# Substitutions in a nanobody against a Nevskia YciI family protein

The starting design is a 126-residue nanobody (VHH) that sits on a helical surface of a YciI family protein from Nevskia.

Target sequence: MKHFLVESTYLVPLATLETVRGAHRVYLQAGIDQGMVLCAGPQASGVGGVILVRGDSQETIEAFFASDPYVREGFARYRYVEFKPVLHAPLLADWTGAA

Starting design: QVQLVESGGGPVEAGGSLRLSCAASGRTSSIEFMAWFRQAPGKEREFLSVLAWKYGPASIADSVKGRFTMSRDPAKITVYLQMNGLKPEDTAVYYCAASSDRNFLHLRDPEQYDDWGQGTQVTVSS

Co-folded model of the target and the binder:
Amino acid sequence: MKHFLVESTYLVPLATLETVRGAHRVYLQAGIDQGMVLCAGPQASGVGGVILVRGDSQETIEAFFASDPYVREGFARYRYVEFKPVLHAPLLADWTGAA
Amino acid sequence: QVQLVESGGGPVEAGGSLRLSCAASGRTSSIEFMAWFRQAPGKEREFLSVLAWKYGPASIADSVKGRFTMSRDPAKITVYLQMNGLKPEDTAVYYCAASSDRNFLHLRDPEQYDDWGQGTQVTVSS
Repeated sequence: MKHFLVESTYLVPLATLETVRGAHRVYLQAGIDQGMVLCAGPQASGVGGVILVRGDSQETIEAFFASDPYVREGFARYRYVEFKPVLHAPLLADWTGAA
Repeated sequence: QVQLVESGGGPVEAGGSLRLSCAASGRTSSIEFMAWFRQAPGKEREFLSVLAWKYGPASIADSVKGRFTMSRDPAKITVYLQMNGLKPEDTAVYYCAASSDRNFLHLRDPEQYDDWGQGTQVTVSS
């Protein structure tokens, strides 16, 4: 099990992004339901978003996000940063664990 | 101007399963989201699930997660609600709804849906 910070950068104006924002949020909620996505939200600066995610590999995570409305429509570019959650709040023990 | 017709409801014993269908017709190209809600006697309408029509994956309410799943058939312009492990408290009228222009923050709110089916009754006996 590997853990990633996924940083998105918006490639279109917010008005254009908003045409699929509802669909994007439903997509991420499905990822949360599968236990893959921990949380997600827009950056305060407005230039993109952040998603905390886990999976078997970066390839698996990229395959999941390939159908994300933001990626599929070309409205955002995603960058993947793998990290090891060596420190975590007790609430997150299951999500940060190996199984 | 989207017409929604639910089917597949009826009586079922506790522990049983049902599959509800909702066929859409009319201006179906305008559909952005499709959802399932239910309403038990004397209660407010409860959100169950939603999917973004063009993209497919569904979100399921925590109260029915693991028992209910939502899917779609684009060729028939139909969504389904598969209900397993049914309990007497699942007794309700189940509604299909469609929205053309709502963002996610409002998709659990019934007022955000433009078109509704007539509902199909599910009755779960002990």

All structures and changes in binding described here are computed, not measured. Numbering is sequential along each chain rather than following an antibody scheme, and residues belong to the binder unless marked as the target's.

In CDR1, F33 rests on target G22, A23 and V26. In CDR2, Y55 lies against target A23, P69 and R72 and hydrogen-bonds to target E73, while P57 and S59 meet target Y27 and Q29, respectively. Framework residues I60 and K65 hydrogen-bond with target D33. From CDR3, L105 reaches target R25, and L107 reaches target V26.

## R102K/L107F

Once R102K/L107F is in the sequence, predicted affinity is higher, and this mutant becomes the working design. R102 only grazes target G22, whereas K102 forms a backbone-to-backbone hydrogen bond with it and lies against target T19. The larger F107 keeps leucine's contact with target V26 and extends to target Q29, and V50 also settles onto target V26. Either substitution could account for the gain.

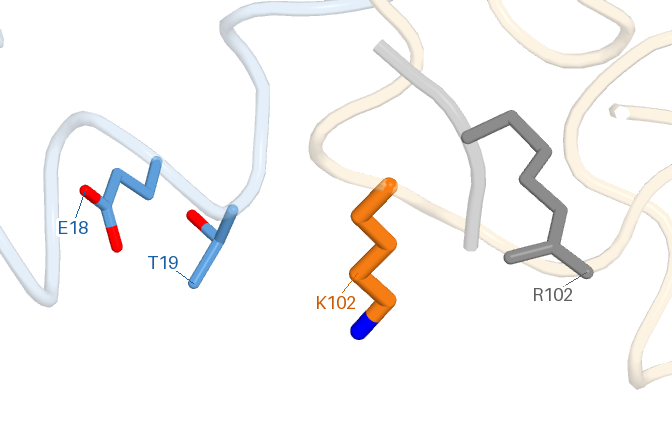
R102K near target E18 and T19, with the old binder laid onto the new pose, the old side chain gray, the new one orange and target residues blue. Here and below, any dashes link polar atoms that lie close in one sampled model; the text counts only contacts that most of the models share.

## F33M/A52M

Carrying F33M/A52M, the binder is predicted to bind far less readily, so the pair is dropped. The mutant cannot be placed reliably on the target. In the working design, F33 and A52 both touch target A23. Losing the flat ring, or crowding a long methionine into alanine's space, may spoil that close fit.

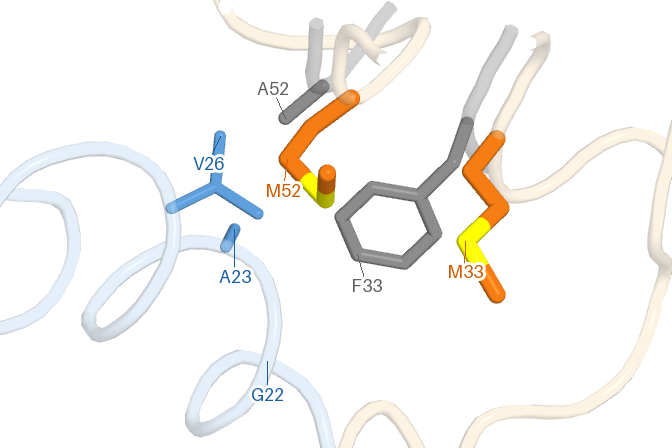
F33M/A52M with target G22, A23 and V26.

## V50A/P57F

V50A/P57F gives a binder predicted to be on par with the working design, which stays unchanged. Proline meets only target Y27, while F57 also covers target A23, V26 and P69. The shorter A50, however, nearly loses touch with target V26. A gain at one position may offset a loss at the other.

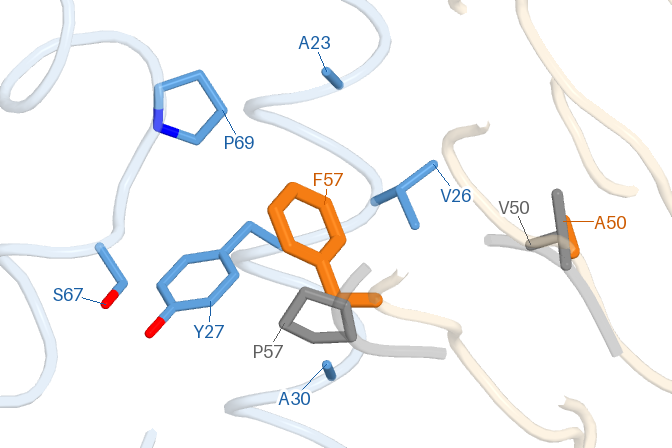
V50A/P57F with target A23, V26, Y27 and P69.

## S59E

The predicted outcome of S59E is a large loss of binding, and serine stays. In the working design, S59 sits against target Q29 and hydrogen-bonds to target D33. The mutant has no dependable bound model, but a longer, negatively charged side chain plausibly fits poorly beside that aspartate.

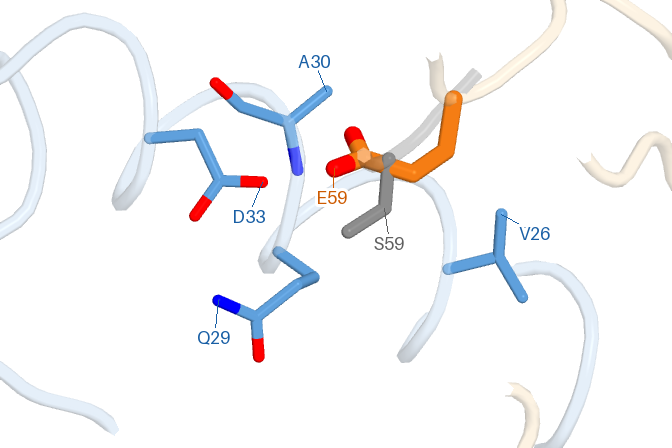
S59E beside target Q29, A30 and D33.

## V50S/F107Y

With V50S/F107Y in place, expected affinity is much lower, and neither substitution is kept. V50 and F107 both contact the hydrophobic target V26, and each replacement brings in a hydroxyl group. Burying these polar groups may be costly, although the mutant's placement is too uncertain to show this.

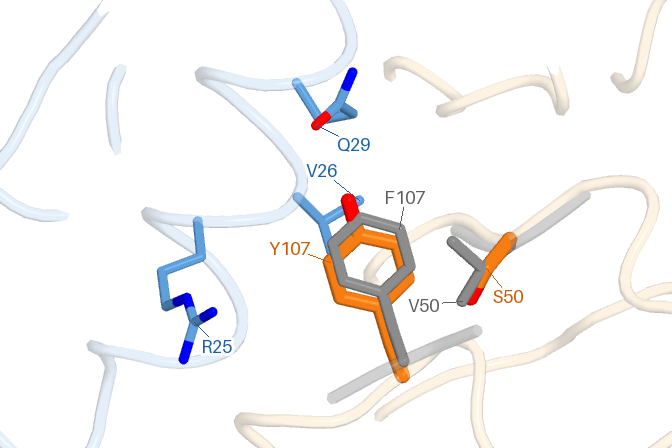
V50S/F107Y near target R25, V26 and Q29.

## V50L/P57I

Bearing V50L/P57I, the binder is predicted to bind about as before, and the working design stands. L50 preserves valine's contact with target V26, and I57 reaches beyond target Y27 to target V26 and P69. F107 meanwhile loses target V26, so the packing appears to be redistributed without net benefit.

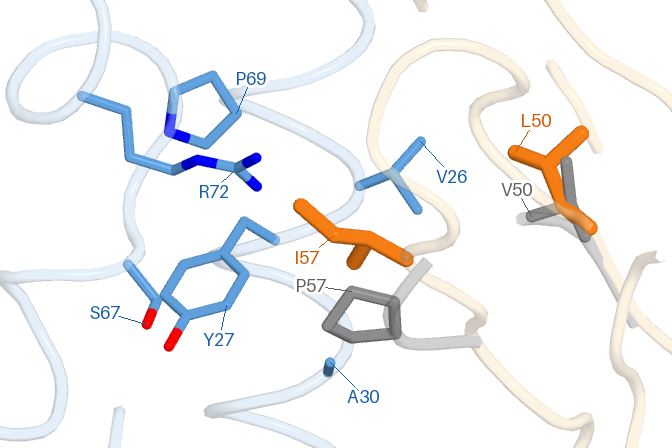
V50L/P57I with target V26, Y27 and P69.

## K102Q/L105E

K102Q/L105E yields a mutant expected to match the working design, and it is not adopted. Q102 makes the same contacts as lysine with target T19 and G22. E105 lies against target R25, as leucine does, and adds a salt bridge to it. The cost of stripping water from the charges may cancel that attraction.

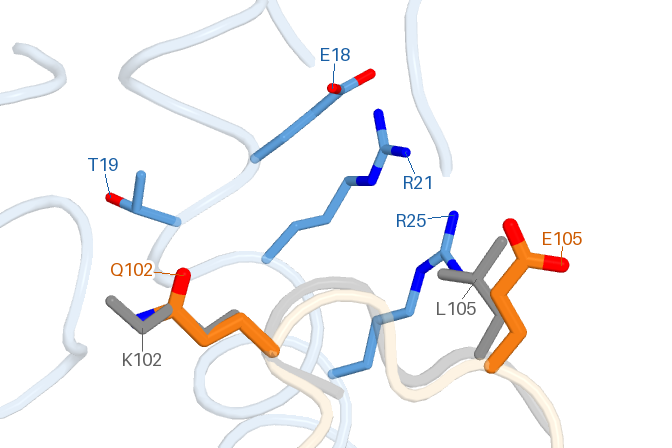
K102Q/L105E near target T19, R21 and R25.

## N103D/F104L

The computed outcome of N103D/F104L is a gain in binding, and both substitutions enter the working design. N103 hydrogen-bonds to target R21, whereas D103 forms salt bridges with target R21 and R25, despite lying against the like-charged target E18. F104 only brushes the target, but L104 and D103 both make backbone hydrogen bonds to target R25. R108 also gains a hydrogen bond to target Q29. Charge pairing and a better-seated loop probably help, though the substitutions are not separated here.

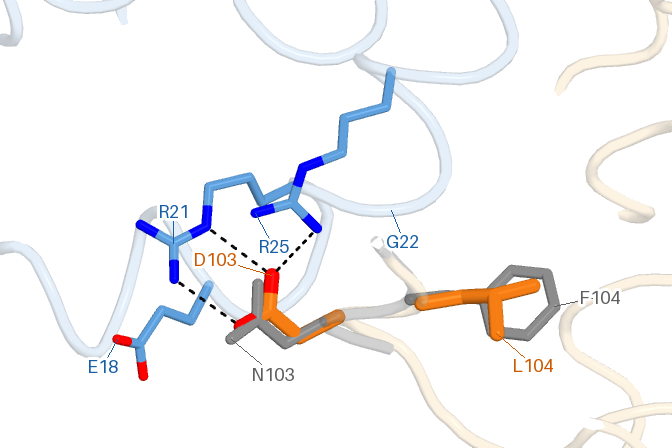
N103D/F104L with target E18, R21, G22 and R25.

## K102R/D103N

Once K102R/D103N is introduced, predicted affinity falls, and the mutant is set aside. R102 retains lysine's contacts with target T19 and G22. N103 trades the salt bridges for a hydrogen bond to target R21, and the L104 backbone releases target R25. These changes point to the lost negative charge as the likelier cause.

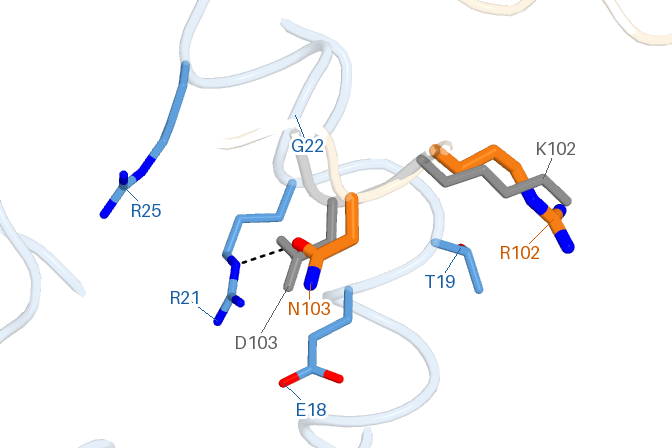
K102R/D103N with target T19, R21, G22 and R25.

## L51R/F107L

With L51R/F107L, the binder is expected to bind less readily, so the working design is retained. Position 51 only skims target V26 with either side chain, and L107 still meets target V26 and Q29. Elsewhere, D103 stops packing against target E18, R108 swaps its hydrogen bond to target Q29 for a salt bridge with target D33, and K65 gains a hydrogen bond to that aspartate's backbone. These mixed changes do not clearly explain the loss.

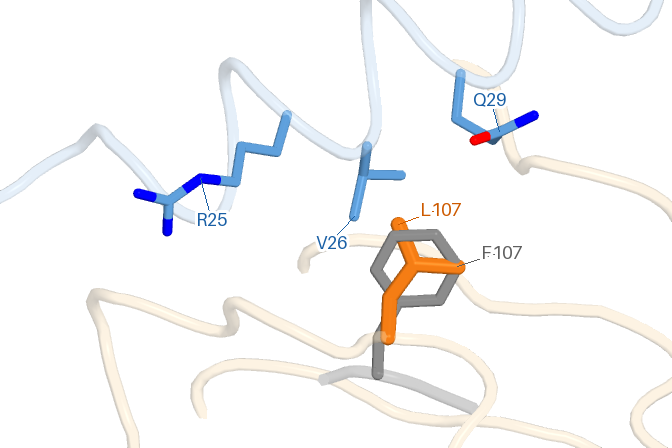
F107L beside target R25, V26 and Q29.

## P57F

P57F alone makes a better predicted binder than the working design and is carried forward. The aromatic ring extends proline's contact with target Y27 across target A23, V26 and P69, a largely hydrophobic patch. K65 also gains a hydrogen bond to the backbone of target D33. The result suggests that V50A masked this benefit earlier, although CDR3 has since changed.

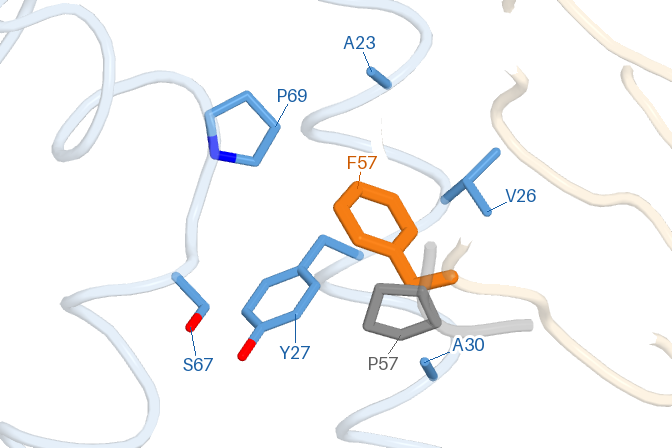
P57F with target A23, V26, Y27 and P69.

## Y55M/A58M

The modelled outcome of Y55M/A58M is a large loss of binding, and the pair is discarded. M55 keeps target P69 but gives up tyrosine's packing against target A23 and R72 and its hydrogen bond to target E73. M58, like alanine, makes only glancing contact. K54 also loses its salt bridge with target E73, F57 leaves target V26, and the L104 backbone releases target R25. Removing tyrosine is the more evident explanation, but bulk at position 58 may contribute.

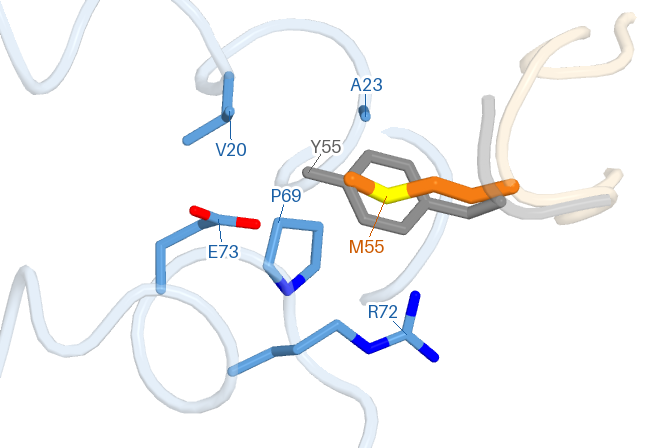
Y55M near target A23, P69, R72 and E73.

## F33S/Y55L

Once F33S/Y55L is in the sequence, computed affinity drops sharply, and the working design stays. No reliable bound arrangement emerges. Each substitution removes an aromatic ring that rests on target A23, and leucine cannot replace tyrosine's hydrogen bond to target E73. Either loss could undermine the interface.

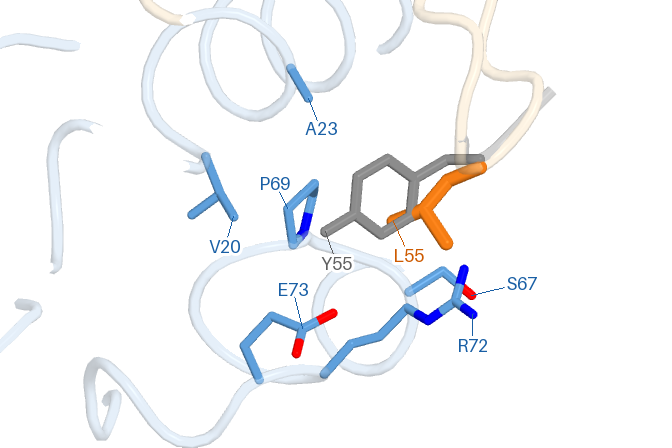
Y55L near target A23, P69, R72 and E73, with the mutant laid onto the earlier design's pose.

## K102R/Q112E

Carrying K102R/Q112E, the binder is predicted to bind much as before, and the pair is not kept. R102 preserves the contacts with target T19 and G22, and neither residue at 112 steadily touches the target. Lysine and arginine thus seem interchangeable at 102, hinting that L107F and D103N drove the earlier results in which they accompanied this exchange.

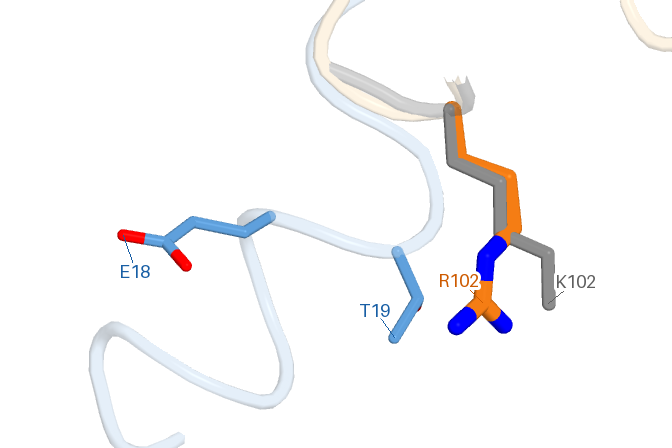
K102R beside target E18 and T19.

## K102G/L104F

K102G/L104F gives a poorer predicted binder than the working design and is dropped. Glycine keeps the backbone hydrogen bond with target G22 but has no side chain to lay against target T19. Positions 103 and 104 both lose their backbone hydrogen bonds to target R25. Added flexibility at 102 or the bulkier ring at 104 may unsettle the loop.

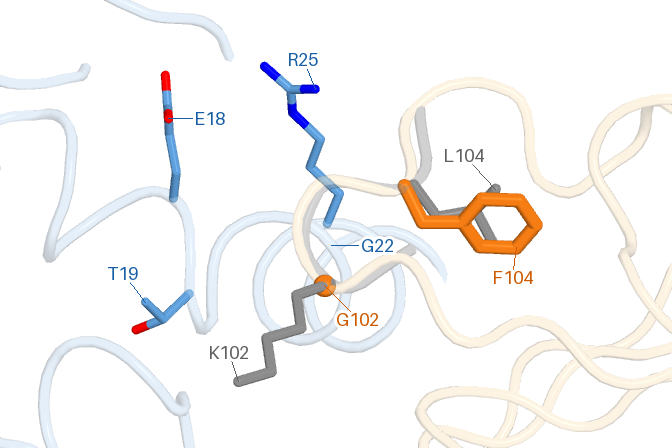
K102G/L104F with target T19, G22 and R25.

## F57P/D103S

The expected outcome of F57P/D103S is a large loss of binding, so F57 and D103 remain. Proline reduces the hydrophobic contact to target Y27 alone. Serine forfeits the salt bridges with target R21 and R25, and the backbone hydrogen bonds to the latter disappear too. The size of the loss is consistent with weakening both regions at once.

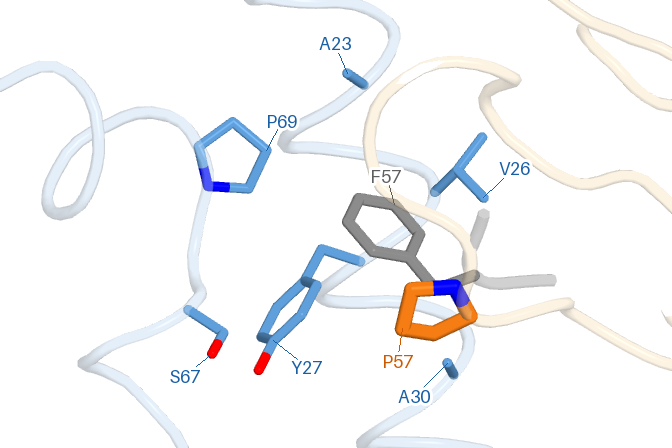
F57P with target A23, V26, Y27 and P69.

## F33T/S59L

With F33T/S59L in place, modelled affinity is far lower, and the mutant is set aside. T33 has no stable contact where phenylalanine covers target G22, A23 and V26. L59 lies against target Q29, A30 and D33 but lacks serine's hydrogen bond. I60 loses its backbone hydrogen bond to target D33, K65 its packing there, and D103 its packing against target E18. Both the missing ring and the disturbed polar contacts may matter.

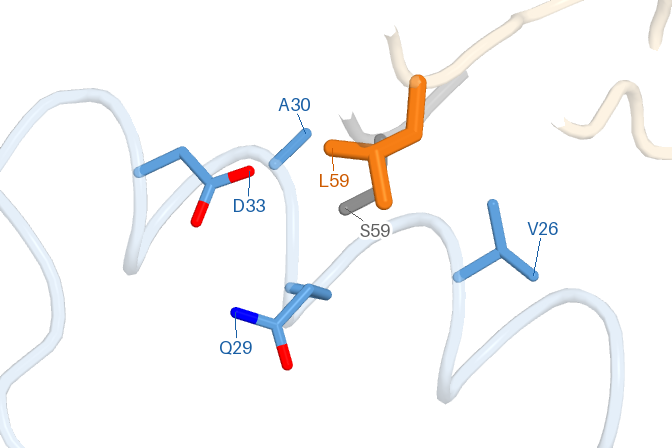
S59L beside target Q29, A30 and D33.

## Y55I/S59T

Bearing Y55I/S59T, the binder is predicted to bind much less readily, and the working design is unchanged. The mutant has no trustworthy placement on the target. Isoleucine lacks the ring that covers target A23, P69 and R72 and the hydroxyl that can reach target E73. Threonine retains a hydroxyl but adds a methyl group near target D33, and its separate effect is unknown.

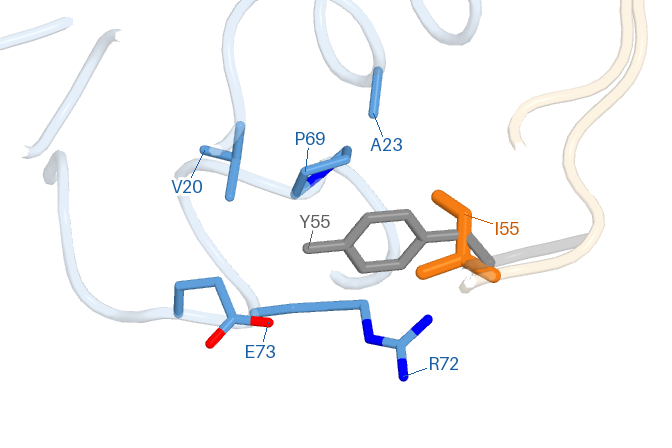
Y55I near target A23, P69, R72 and E73, with the mutant laid onto the earlier design's pose.

## The final design and what the target favors

The best design overall carries P57F/R102K/N103D/F104L/L107F. It is predicted to bind far better than the starting design, and its interface is modelled with confidence.

Final sequence: QVQLVESGGGPVEAGGSLRLSCAASGRTSSIEFMAWFRQAPGKEREFLSVLAWKYGFASIADSVKGRFTMSRDPAKITVYLQMNGLKPEDTAVYYCAASSDKDLLHFRDPEQYDDWGQGTQVTVSS

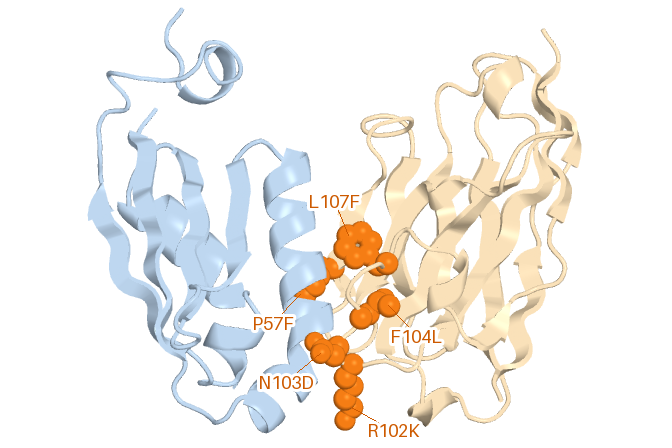
The whole final complex, with the target pale blue, the binder pale orange and side chains that differ from the start as orange spheres.

The predictions favor aromatic and hydrophobic cover over target A23, V26, Y27 and P69, supplied by F33, Y55, F57 and F107 with support from V50 and A52. Y55 and K54 add polar contacts with target E73. The evidence is most direct for F57, which improves predicted binding as a single substitution.

Around this patch, the predictions favor an aspartate at 103 facing target R21 and R25, accompanied by leucine at 104, and a small hydrogen-bonding serine at 59 beside target D33. Position 102 appears to accept lysine, arginine or glutamine, all long enough to reach target T19.

The predictions argue against glutamate at 59 and against losing the charge at 103. Every mutant lacking the ring at 33 or 55 fares far worse, as does the one with hydroxyl groups at 50 and 107, so those changes are also best avoided, although each occurs only alongside another substitution.